Substitutions in a minibinder against a fimbrial protein of Chitinimonas arctica

The target is a fimbrial protein from Chitinimonas arctica, or possibly one domain of it, with the sequence: MPTFGKTCIAQADTWVPLYTAGAGKAPTFNLNMVNCSAGVVTVGFAIGTAGVTNGDRLEFNTPLDPAGQISNVLERTGIQMSAGESIYVRASAANVVDARAYGYED

The starting design is a minibinder of 88 residues: SLKELRKYAKIMFKAFGKAIKNASGDEKEQYKQAAAHNKTYINQLLDSGESDKEYVEFLKQNEKLMKEDPEGFYKKIKQFYEDMRRRN

The predicted pose of the binder on its target:
């Protein structure tokens, strides 16, 4: 499956867009987030239109264990979104969480 | 055209800059998220070489609003994306 977007989240507690579905698109995708740090961080995941508002959040302040521990990854699969929506990710610490969305844009 | 997309994108990001500068709290964050949403979409269009004709025309038709009422433009472009979502 091709990558829609990837990032290492650069700013703590900030919703960062990975990908926006264009007109006429109905993507199905998977999301992967990994804590690369030595400490616990929390992560968030949302789908919204021009921002994240109430009802858009799919994960919020979900703890991920330190790198090398078994619960250091968030994976969600088979997620659908509509045209005009963006995938947003968030982390409690800067520069330690990698996020990737990948899938099909049919 | 991509030339038009680049032109109106510049005007739009100046408008978001003004709205962000004048806002505080949750409203400022909402404008930042809307700006990031549009930047992500425009970069995807430029990378693919495709111009979303409806999107470019929307920006063109709202050039005056972007310059004169950036906060009002934010509301209008958010509705534009919601309308796009509802059509699909």
């Amino acid at each position: 499956m091709p990558t829609f977007g990837k990032t290492c989240i650069a700013q703590a507690d900030t919703w960062v867009p990975l990908y926006t579905a264009g007109a006429g698109k109905a993507p199905t995708f998977n999301l992967n987030m990994v804590n690369c740090s030595a400490g616990v961080v929390t992560v968030g995941f949302a789908i919204g239109t021009a921002g994240v508002t109430n009802g858009d959040r799919l994960e919020f302040n979900t703890p991920l264990d330190p790198a090398g521990q078994i619960s250091n990854v968030l994976e969600r699969t088979g997620i659908q979104m509509s045209a005009g929506e963006s995938i947003y990710v968030r982390a409690s610490a800067a520069n330690v969480v990698d996020a990737r969305a990948y899938g099909y844009e049919d | 055209s991509l030339k038009e997309l680049r032109k109106y994108a510049k005007i739009m990001f100046k408008a978001f800059g003004k709205a962000i500068k004048n806002a505080s709290g949750d409203e400022k964050e909402q404008y930042k998220q809307a700006a990031a949403h549009n930047k992500t979409y425009i970069n995807q269009l430029l990378d693919s070489g495709e111009s979303d004709k409806e999107y470019v025309e929307f920006l063109k038709q709202n050039e005056k609003l972007m310059k004169e009422d950036p906060e009002g433009f934010y509301k209008k472009i958010k509705q534009f994306y919601e309308d796009m979502r509802r059509r699909n």

The site combines strand residues of the target (Pro17 to Ala21, Gly84 to Ser86, and Tyr88) with loop residues (Trp15, Gly22 to Gly24, Thr49 to Val52, Ser82 and Ala83). Many are small, which tends to leave their backbone accessible. The starting binder meets this surface with Gln33, Ala34, Ala36, His37, Thr40, Tyr41 and Gln44 of helix 2, with Lys78, Tyr81, Glu82, Met84 and Arg85 of helix 4, and with its terminal Asn88.

All structures and binding effects are computed rather than measured, and may be mistaken. Each step makes one substitution in the parent, meaning the best design up to that point.

1. Lysine 78, in helix 4 of the binder, is changed to arginine. The lysine hydrogen-bonds to the backbone of target Thr49. The variant is a poorer predicted binder than the parent and is set aside. It cannot be placed reliably on the target, so its contacts are unknown. Since the positive charge is conserved, the broader guanidinium group may simply fit less well beside this loop.

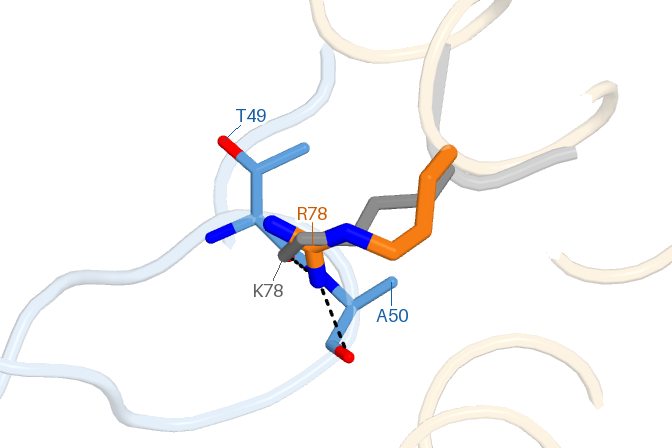
Binder lysine 78 (gray, the old side chain) to arginine (orange, the new one), with target Thr49 and Ala50 in blue. Only one of the repeated predictions is pictured each time, with dashes for its possible hydrogen bonds; some don't hold up in repeat predictions, and the text doesn't count them.

2. Serine 48 of binder helix 2, which has no persistent contact with the target, is changed to alanine. The substitution is expected to help, and the variant becomes the parent. Alanine makes no lasting contact either, while binder His37 loses its packing against target Thr49 and its hydrogen bond to target Tyr88. The contacts do not explain the gain, although alanine's strong helical preference might stabilize helix 2.

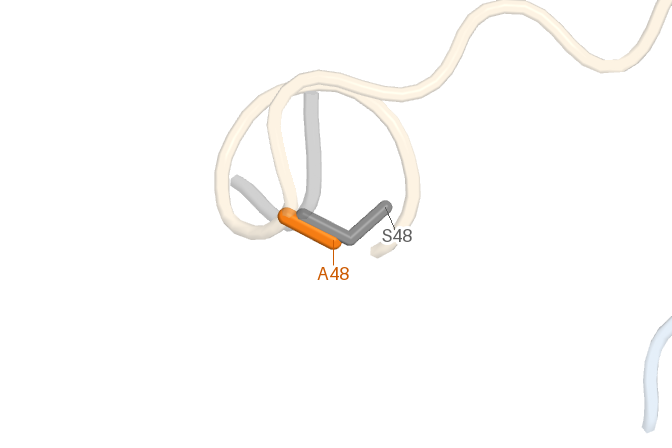
Binder serine 48 to alanine, with no target residue near enough to be drawn.

3. Binder glutamine 44 is changed to serine. From helix 2, the glutamine lies against target Tyr19 and hydrogen-bonds to the backbone of Thr20. The variant comes out far behind in the prediction and is dropped. No dependable model of the complex emerges, but serine is probably too short to cover the tyrosine or reach the strand backbone.

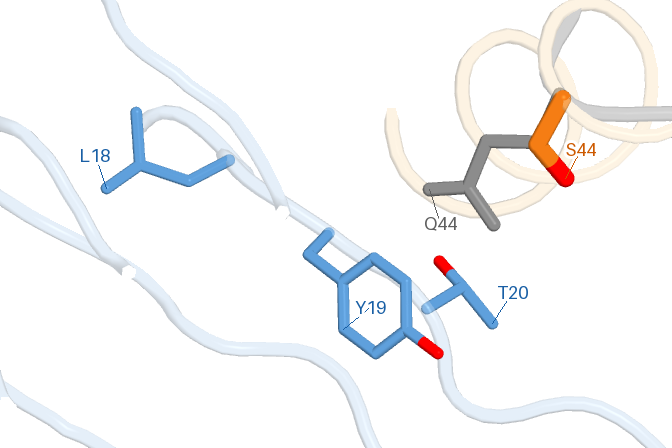
Binder glutamine 44 to serine, overlaid on the parent's pose, with target Leu18, Tyr19 and Thr20.

4. Threonine 40 to valine alters a helix 2 residue that rests on target Pro17 and Tyr19. This design is predicted to bind more tightly and is carried forward. Valine keeps both partners, and relative to the parent the binder gains packing from Gln33 to target Trp15 and from His37 to target Ser86. Exchanging a hydroxyl for a methyl preserves the branched shape, and plausibly offers a better match to the nonpolar faces of the proline and tyrosine rings.

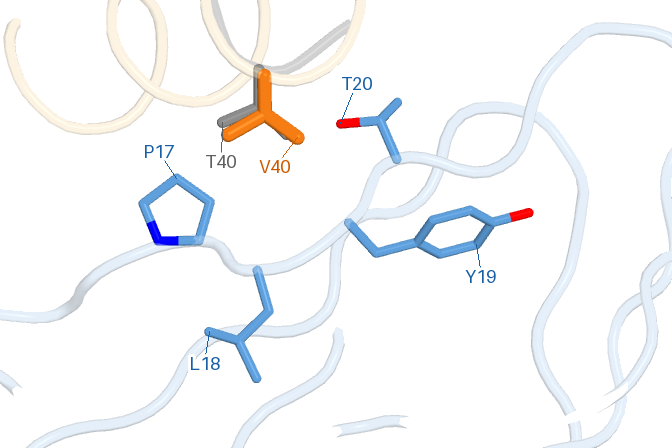
Binder threonine 40 to valine, beside target Pro17, Leu18, Tyr19 and Thr20.

5. Binder lysine 78, with its hydrogen bond to the backbone of target Thr49, is changed to methionine. The substitution is predicted to be deleterious, so the parent stands. Methionine touches target Ala50 but lacks the hydrogen bond. Binder Gln33 also loses contacts with target Trp15 and Tyr88, as does binder Ala34 with target Ala50. Taken with the arginine result, this suggests that the loop prefers lysine's compact amine on a flexible chain.

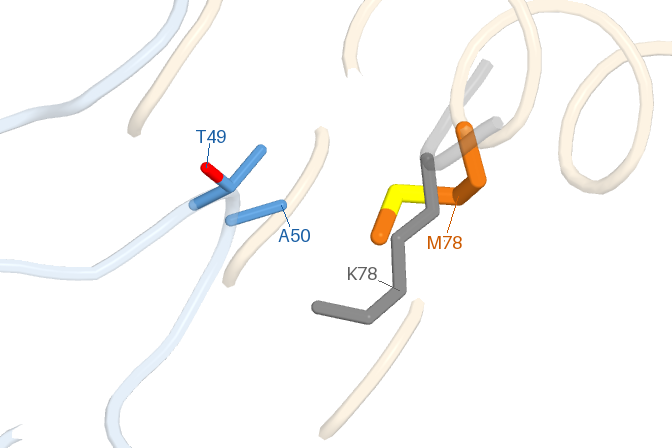
Binder lysine 78 to methionine, with target Thr49 and Ala50.

6. Glutamine 33 of binder helix 2 is changed to methionine. The glutamine packs against target Trp15 and Gly51, bonds to the backbone of Val52, and uses its own backbone to hydrogen-bond to Tyr88. The change is predicted to be neutral and is not adopted. Methionine lies against all of these residues and keeps the bond to Tyr88, but loses the one to Val52. Broader nonpolar contact appears to offset the missing polar interaction.

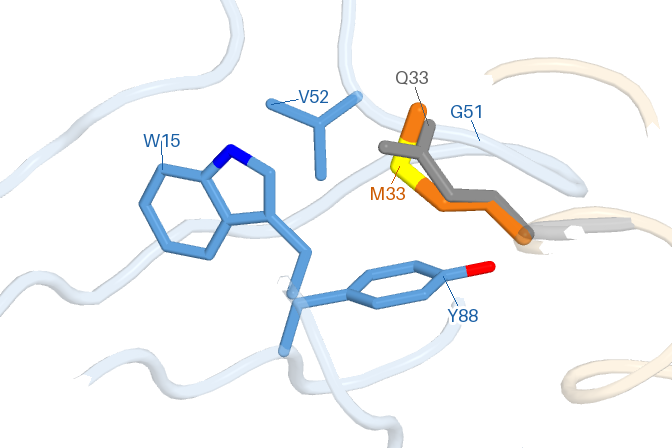
Binder glutamine 33 to methionine, among target Trp15, Gly51, Val52 and Tyr88.

7. Near the end of binder helix 4, arginine 85 is changed to serine. The arginine leans on target Ser82 and Glu85, and its backbone bonds to that of target Ala83. The variant comes out ahead in the prediction and replaces the parent. Serine retains only the backbone bond. Elsewhere, binder Lys78 gains packing against target Ala50, and binder Glu82 loses its hydrogen bond to target Thr49. These changes offer no clear explanation; perhaps ordering the long arginine costs more than its contacts return.

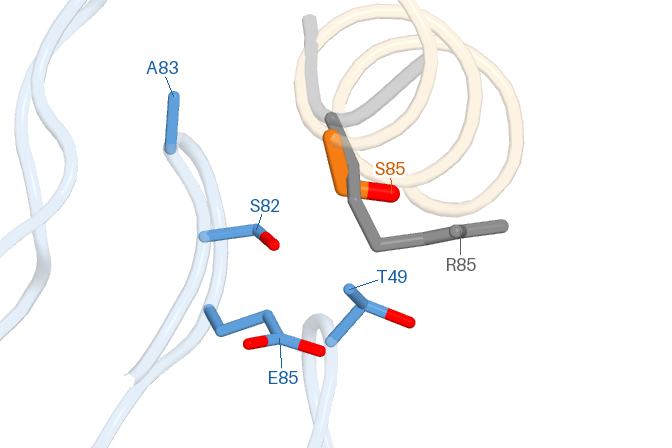
Binder arginine 85 to serine, with target Thr49, Ser82, Ala83 and Glu85.

8. Tyrosine 81 to tryptophan changes a helix 4 residue that contacts target Thr49 and Gly84. The result is a better predicted binder and the new parent. Tryptophan stays on Gly84 and meets target Thr20 in place of Thr49, while binder His37 gives up packing against target Thr49, Glu85 and Ser86. Glycine leaves room for a flat ring to approach the backbone, and the larger indole may span the surface between Gly84 and Thr20 more effectively.

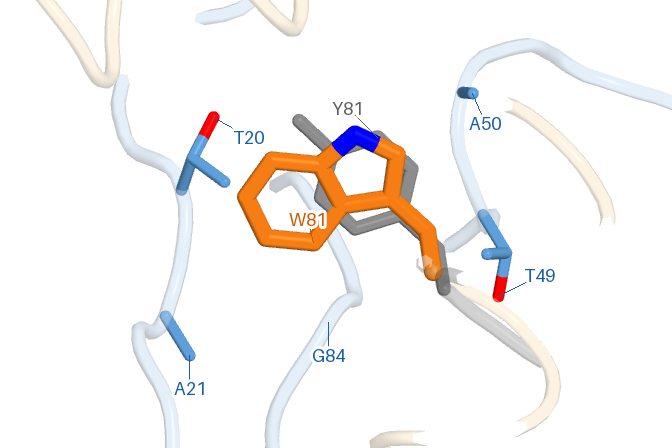
Binder tyrosine 81 to tryptophan, with target Thr20, Ala21, Thr49, Ala50 and Gly84.

9. Histidine 37 of binder helix 2 is changed to leucine. Its ring sits against target Thr20 and Ala50 and hydrogen-bonds to Ser86 and the Ala50 backbone, while its own backbone bonds to Thr20. The substitution is expected to hurt and is not kept. Leucine preserves the packing without any of these bonds, and binder Gln33 loses contacts with target Gly51, Val52 and Tyr88. The site seems to need polar groups as well as bulk.

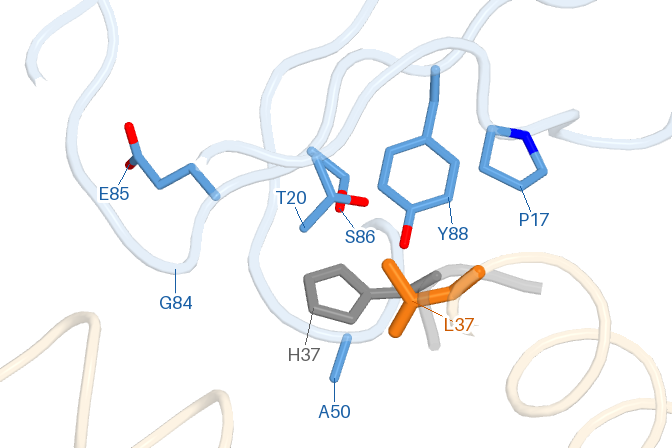
Binder histidine 37 to leucine, with target residues including Thr20, Ala50, Ser86 and Tyr88.

10. Binder tryptophan 81, lying across target Thr20 and Gly84, is changed to asparagine. The variant is predicted to bind much more weakly, and tryptophan is retained. The bound arrangement is too uncertain for contacts to be read. A small polar amide presumably cannot cover a surface that accommodates tyrosine and favors the still larger tryptophan.

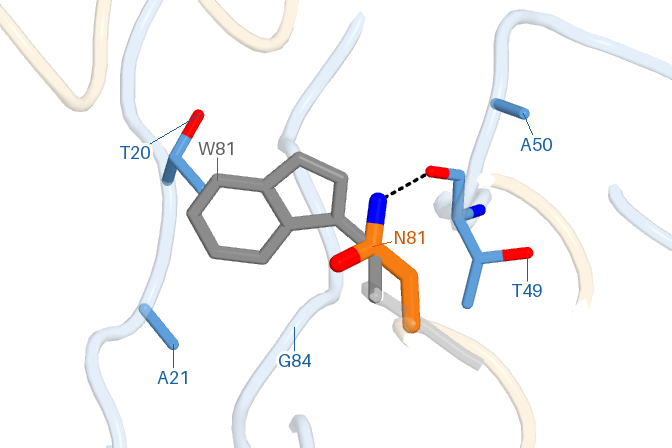
Binder tryptophan 81 to asparagine, with target Thr20, Ala21, Thr49, Ala50 and Gly84.

11. Glutamine 30, a helix 2 residue that only grazes target Ala50, is changed to leucine. The two designs come out about level in the prediction, leaving the parent in place. Leucine brushes target Ala50, Val52 and Thr53. The position probably lies too near the rim of the interface for a nonpolar side chain to bury much surface.

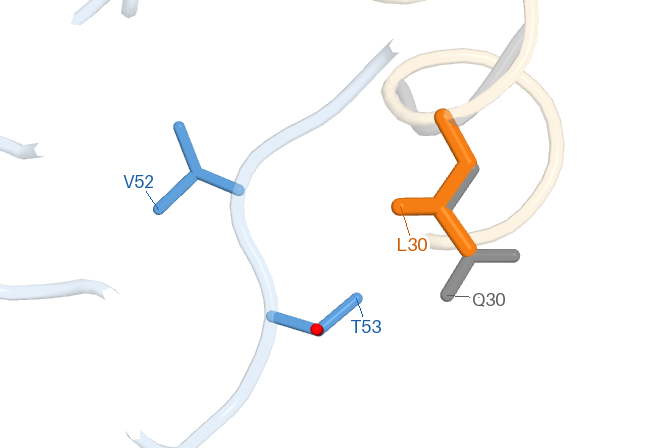
Binder glutamine 30 to leucine, near target Val52 and Thr53.

12. Binder glutamine 33 is changed to tyrosine. In this parent it packs against target Gly51 and Tyr88, with hydrogen bonds to Tyr88 and the Val52 backbone. The substitution is predicted to be strongly deleterious and is discarded. The variant has no trustworthy placement on the target. Because flexible methionine is tolerated here, the rigid, bulky ring is a likelier cause than the loss of the amide.

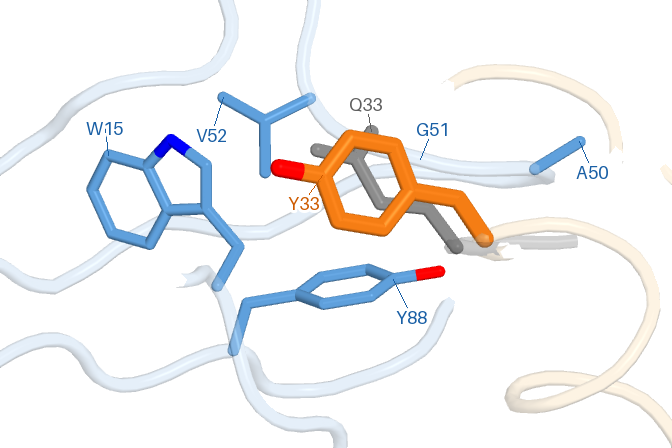
Binder glutamine 33 to tyrosine, with target Trp15, Ala50, Gly51, Val52 and Tyr88.

13. Alanine 34 to tryptophan enlarges a helix 2 residue that sits against target Ala50. This makes a far poorer predicted binder, so alanine stays. Tryptophan reaches both Thr49 and Ala50 of the target, but binder Gln33 loses its packing against target Gly51 and its hydrogen bonds to Val52 and Tyr88. The indole may prop the helix away from the loop, adding local contact at its neighbor's expense.

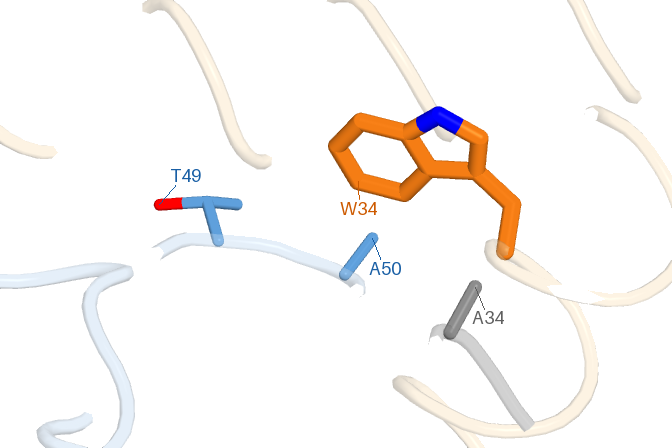
Binder alanine 34 to tryptophan, beside target Thr49 and Ala50.

14. Methionine 84 of binder helix 4 is changed to isoleucine. The methionine bridges two target segments, touching Gly22 and Ala23 in one and Ala83 and Gly84 in the other. The variant comes out behind in the prediction and is not carried forward. Isoleucine keeps the alanines but misses the glycines, although binder Ser85 gains a hydrogen bond to the backbone of target Ala83. A shorter, branched chain probably cannot reach as far between the segments.

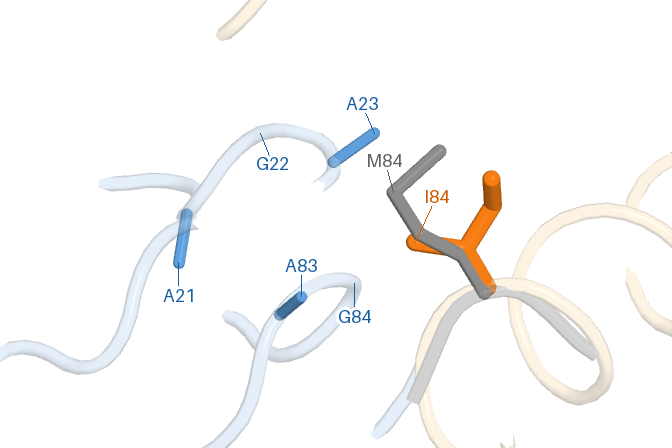
Binder methionine 84 to isoleucine, with target Ala21, Gly22, Ala23, Ala83 and Gly84.

15. Binder histidine 37, which engages target Thr20, Ala50 and Ser86, is changed to asparagine. The substitution is expected to hurt greatly, and the parent is unchanged. Asparagine makes only a hydrogen bond to target Tyr88. Binder Gln33 loses its bonds to target Val52 and Tyr88, and binder Ala34 leaves target Ala50, though binder Ser85 gains contact with target Gly84. Leucine at least preserves the packing, so histidine's advantage likely lies in filling the space and positioning polar atoms at once.

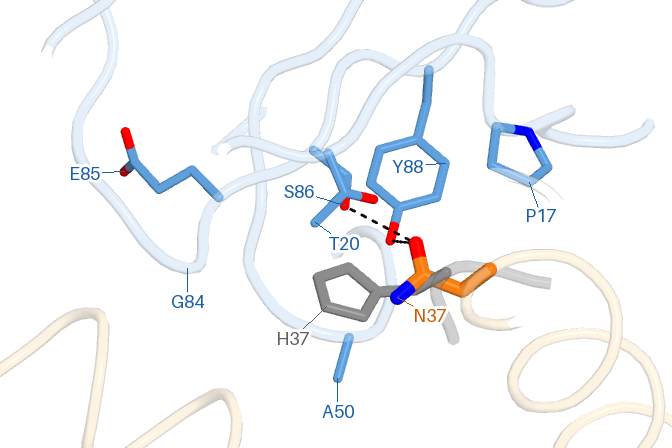
Binder histidine 37 to asparagine, with target residues including Thr20, Ala50, Ser86 and Tyr88.

16. Alanine 36, which faces target Pro17 from helix 2, is changed to valine. The variant is predicted to bind far more weakly and is set aside. Its position on the target is unresolved. The added methyl groups may crowd the rigid proline, and valine's lower helical preference could contribute.

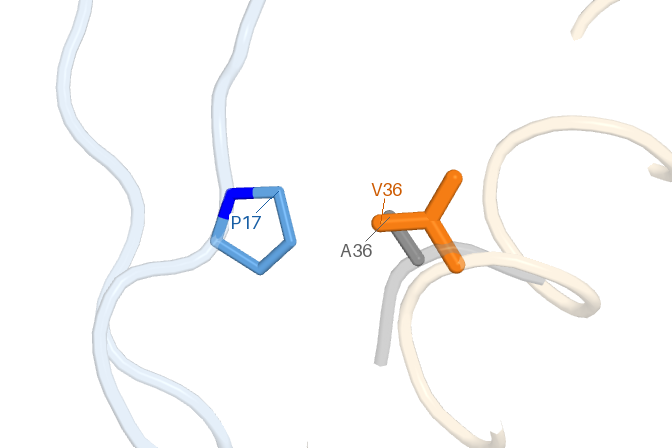
Binder alanine 36 to valine, next to target Pro17.

17. Binder methionine 84, in contact with target Gly22, Ala23, Ala83 and Gly84, is changed to histidine. In the prediction this design falls far behind the parent, which is retained. No reliable complex is obtained. A polar, rigid ring is plausibly a poor match for alanine methyl groups that methionine can bend around.

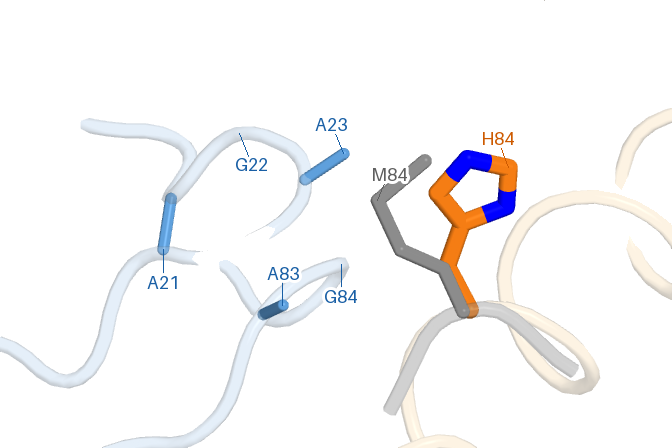
Binder methionine 84 to histidine, among target Ala21, Gly22, Ala23, Ala83 and Gly84.

18. Glutamine 44 to asparagine removes a methylene from the binder residue that rests on target Tyr19 and bonds to the Thr20 backbone. The change is predicted to be deleterious and is not adopted. Asparagine still touches Tyr19, but the hydrogen bond is gone. Together with the larger penalty for serine, this points to length as the requirement, since the amide has to reach the strand.

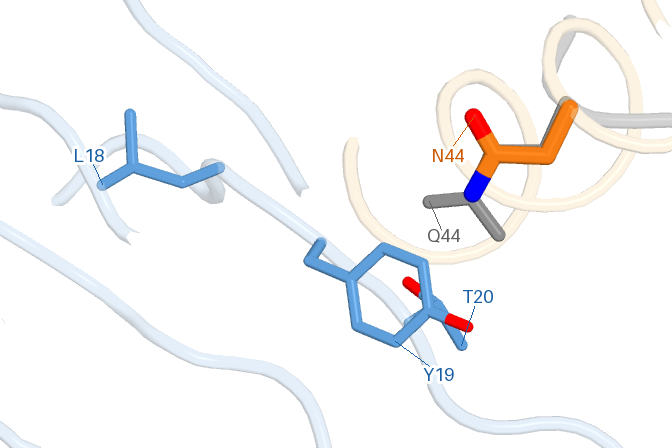
Binder glutamine 44 to asparagine, with target Leu18, Tyr19 and Thr20.

19. Binder methionine 84 is changed to tryptophan, at its place between target Gly22, Ala23, Ala83 and Gly84. The variant is a much poorer predicted binder, and the parent stands. The model leaves its binding geometry in doubt. The indole is probably too large, and the results for isoleucine and histidine likewise suggest a space suited to a slender, flexible chain.

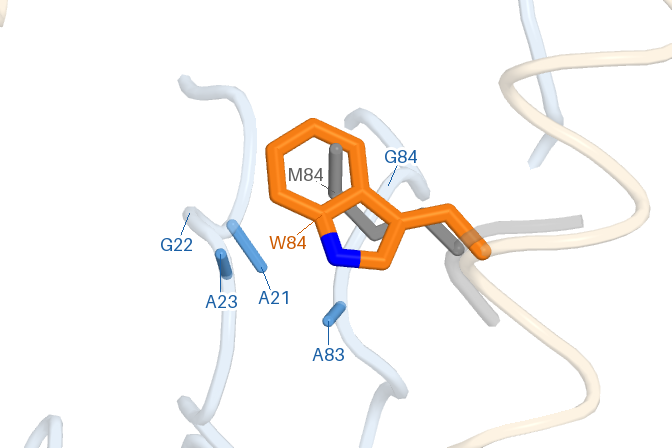
Binder methionine 84 to tryptophan, with target Ala21, Gly22, Ala23, Ala83 and Gly84.

The best design overall is the one made in step 8. It combines serine 48 to alanine, threonine 40 to valine, arginine 85 to serine and tyrosine 81 to tryptophan. It comes out far ahead of the starting design in the prediction, and its interface is modelled with confidence.

Its sequence is: SLKELRKYAKIMFKAFGKAIKNASGDEKEQYKQAAAHNKVYINQLLDAGESDKEYVEFLKQNEKLMKEDPEGFYKKIKQFWEDMSRRN

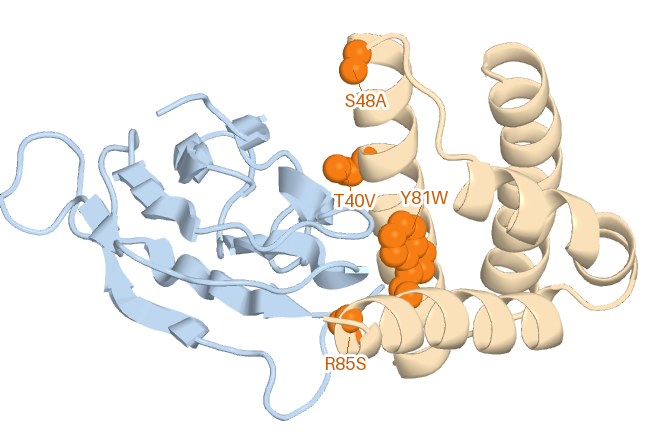
The whole final complex, with the target in pale blue, the binder in pale orange and the side chains that differ from the start as orange spheres.

The predictions favor a binder that places polar groups accurately against the target's backbone. Binder His37 does this at target Ala50 while also packing and bonding to Ser86, binder Gln44 has the length to reach target Thr20, and binder Lys78 reaches target Thr49. Around them, the preferred nonpolar residues are valine at binder position 40 over target Pro17 and Tyr19, tryptophan at 81 across target Thr20 and Gly84, and unbranched methionine at 84 among the target's glycines and alanines. Binder Tyr41 and Glu82 also contact the target, but no alternatives are tested there.

Elsewhere on the binder, the predictions favor small residues at 34 and 36, a flexible glutamine or methionine at 33, serine over arginine at 85, and alanine over serine at 48, while position 30 accepts glutamine or leucine alike. They argue against large rings at 33 and 34, added bulk at 36, shortening residue 44, shrinking residue 81 to a polar amide, and branched or ring-bearing side chains at 84. At 37 and 78, they disfavor replacements that keep only part of the original residue's shape and hydrogen bonding.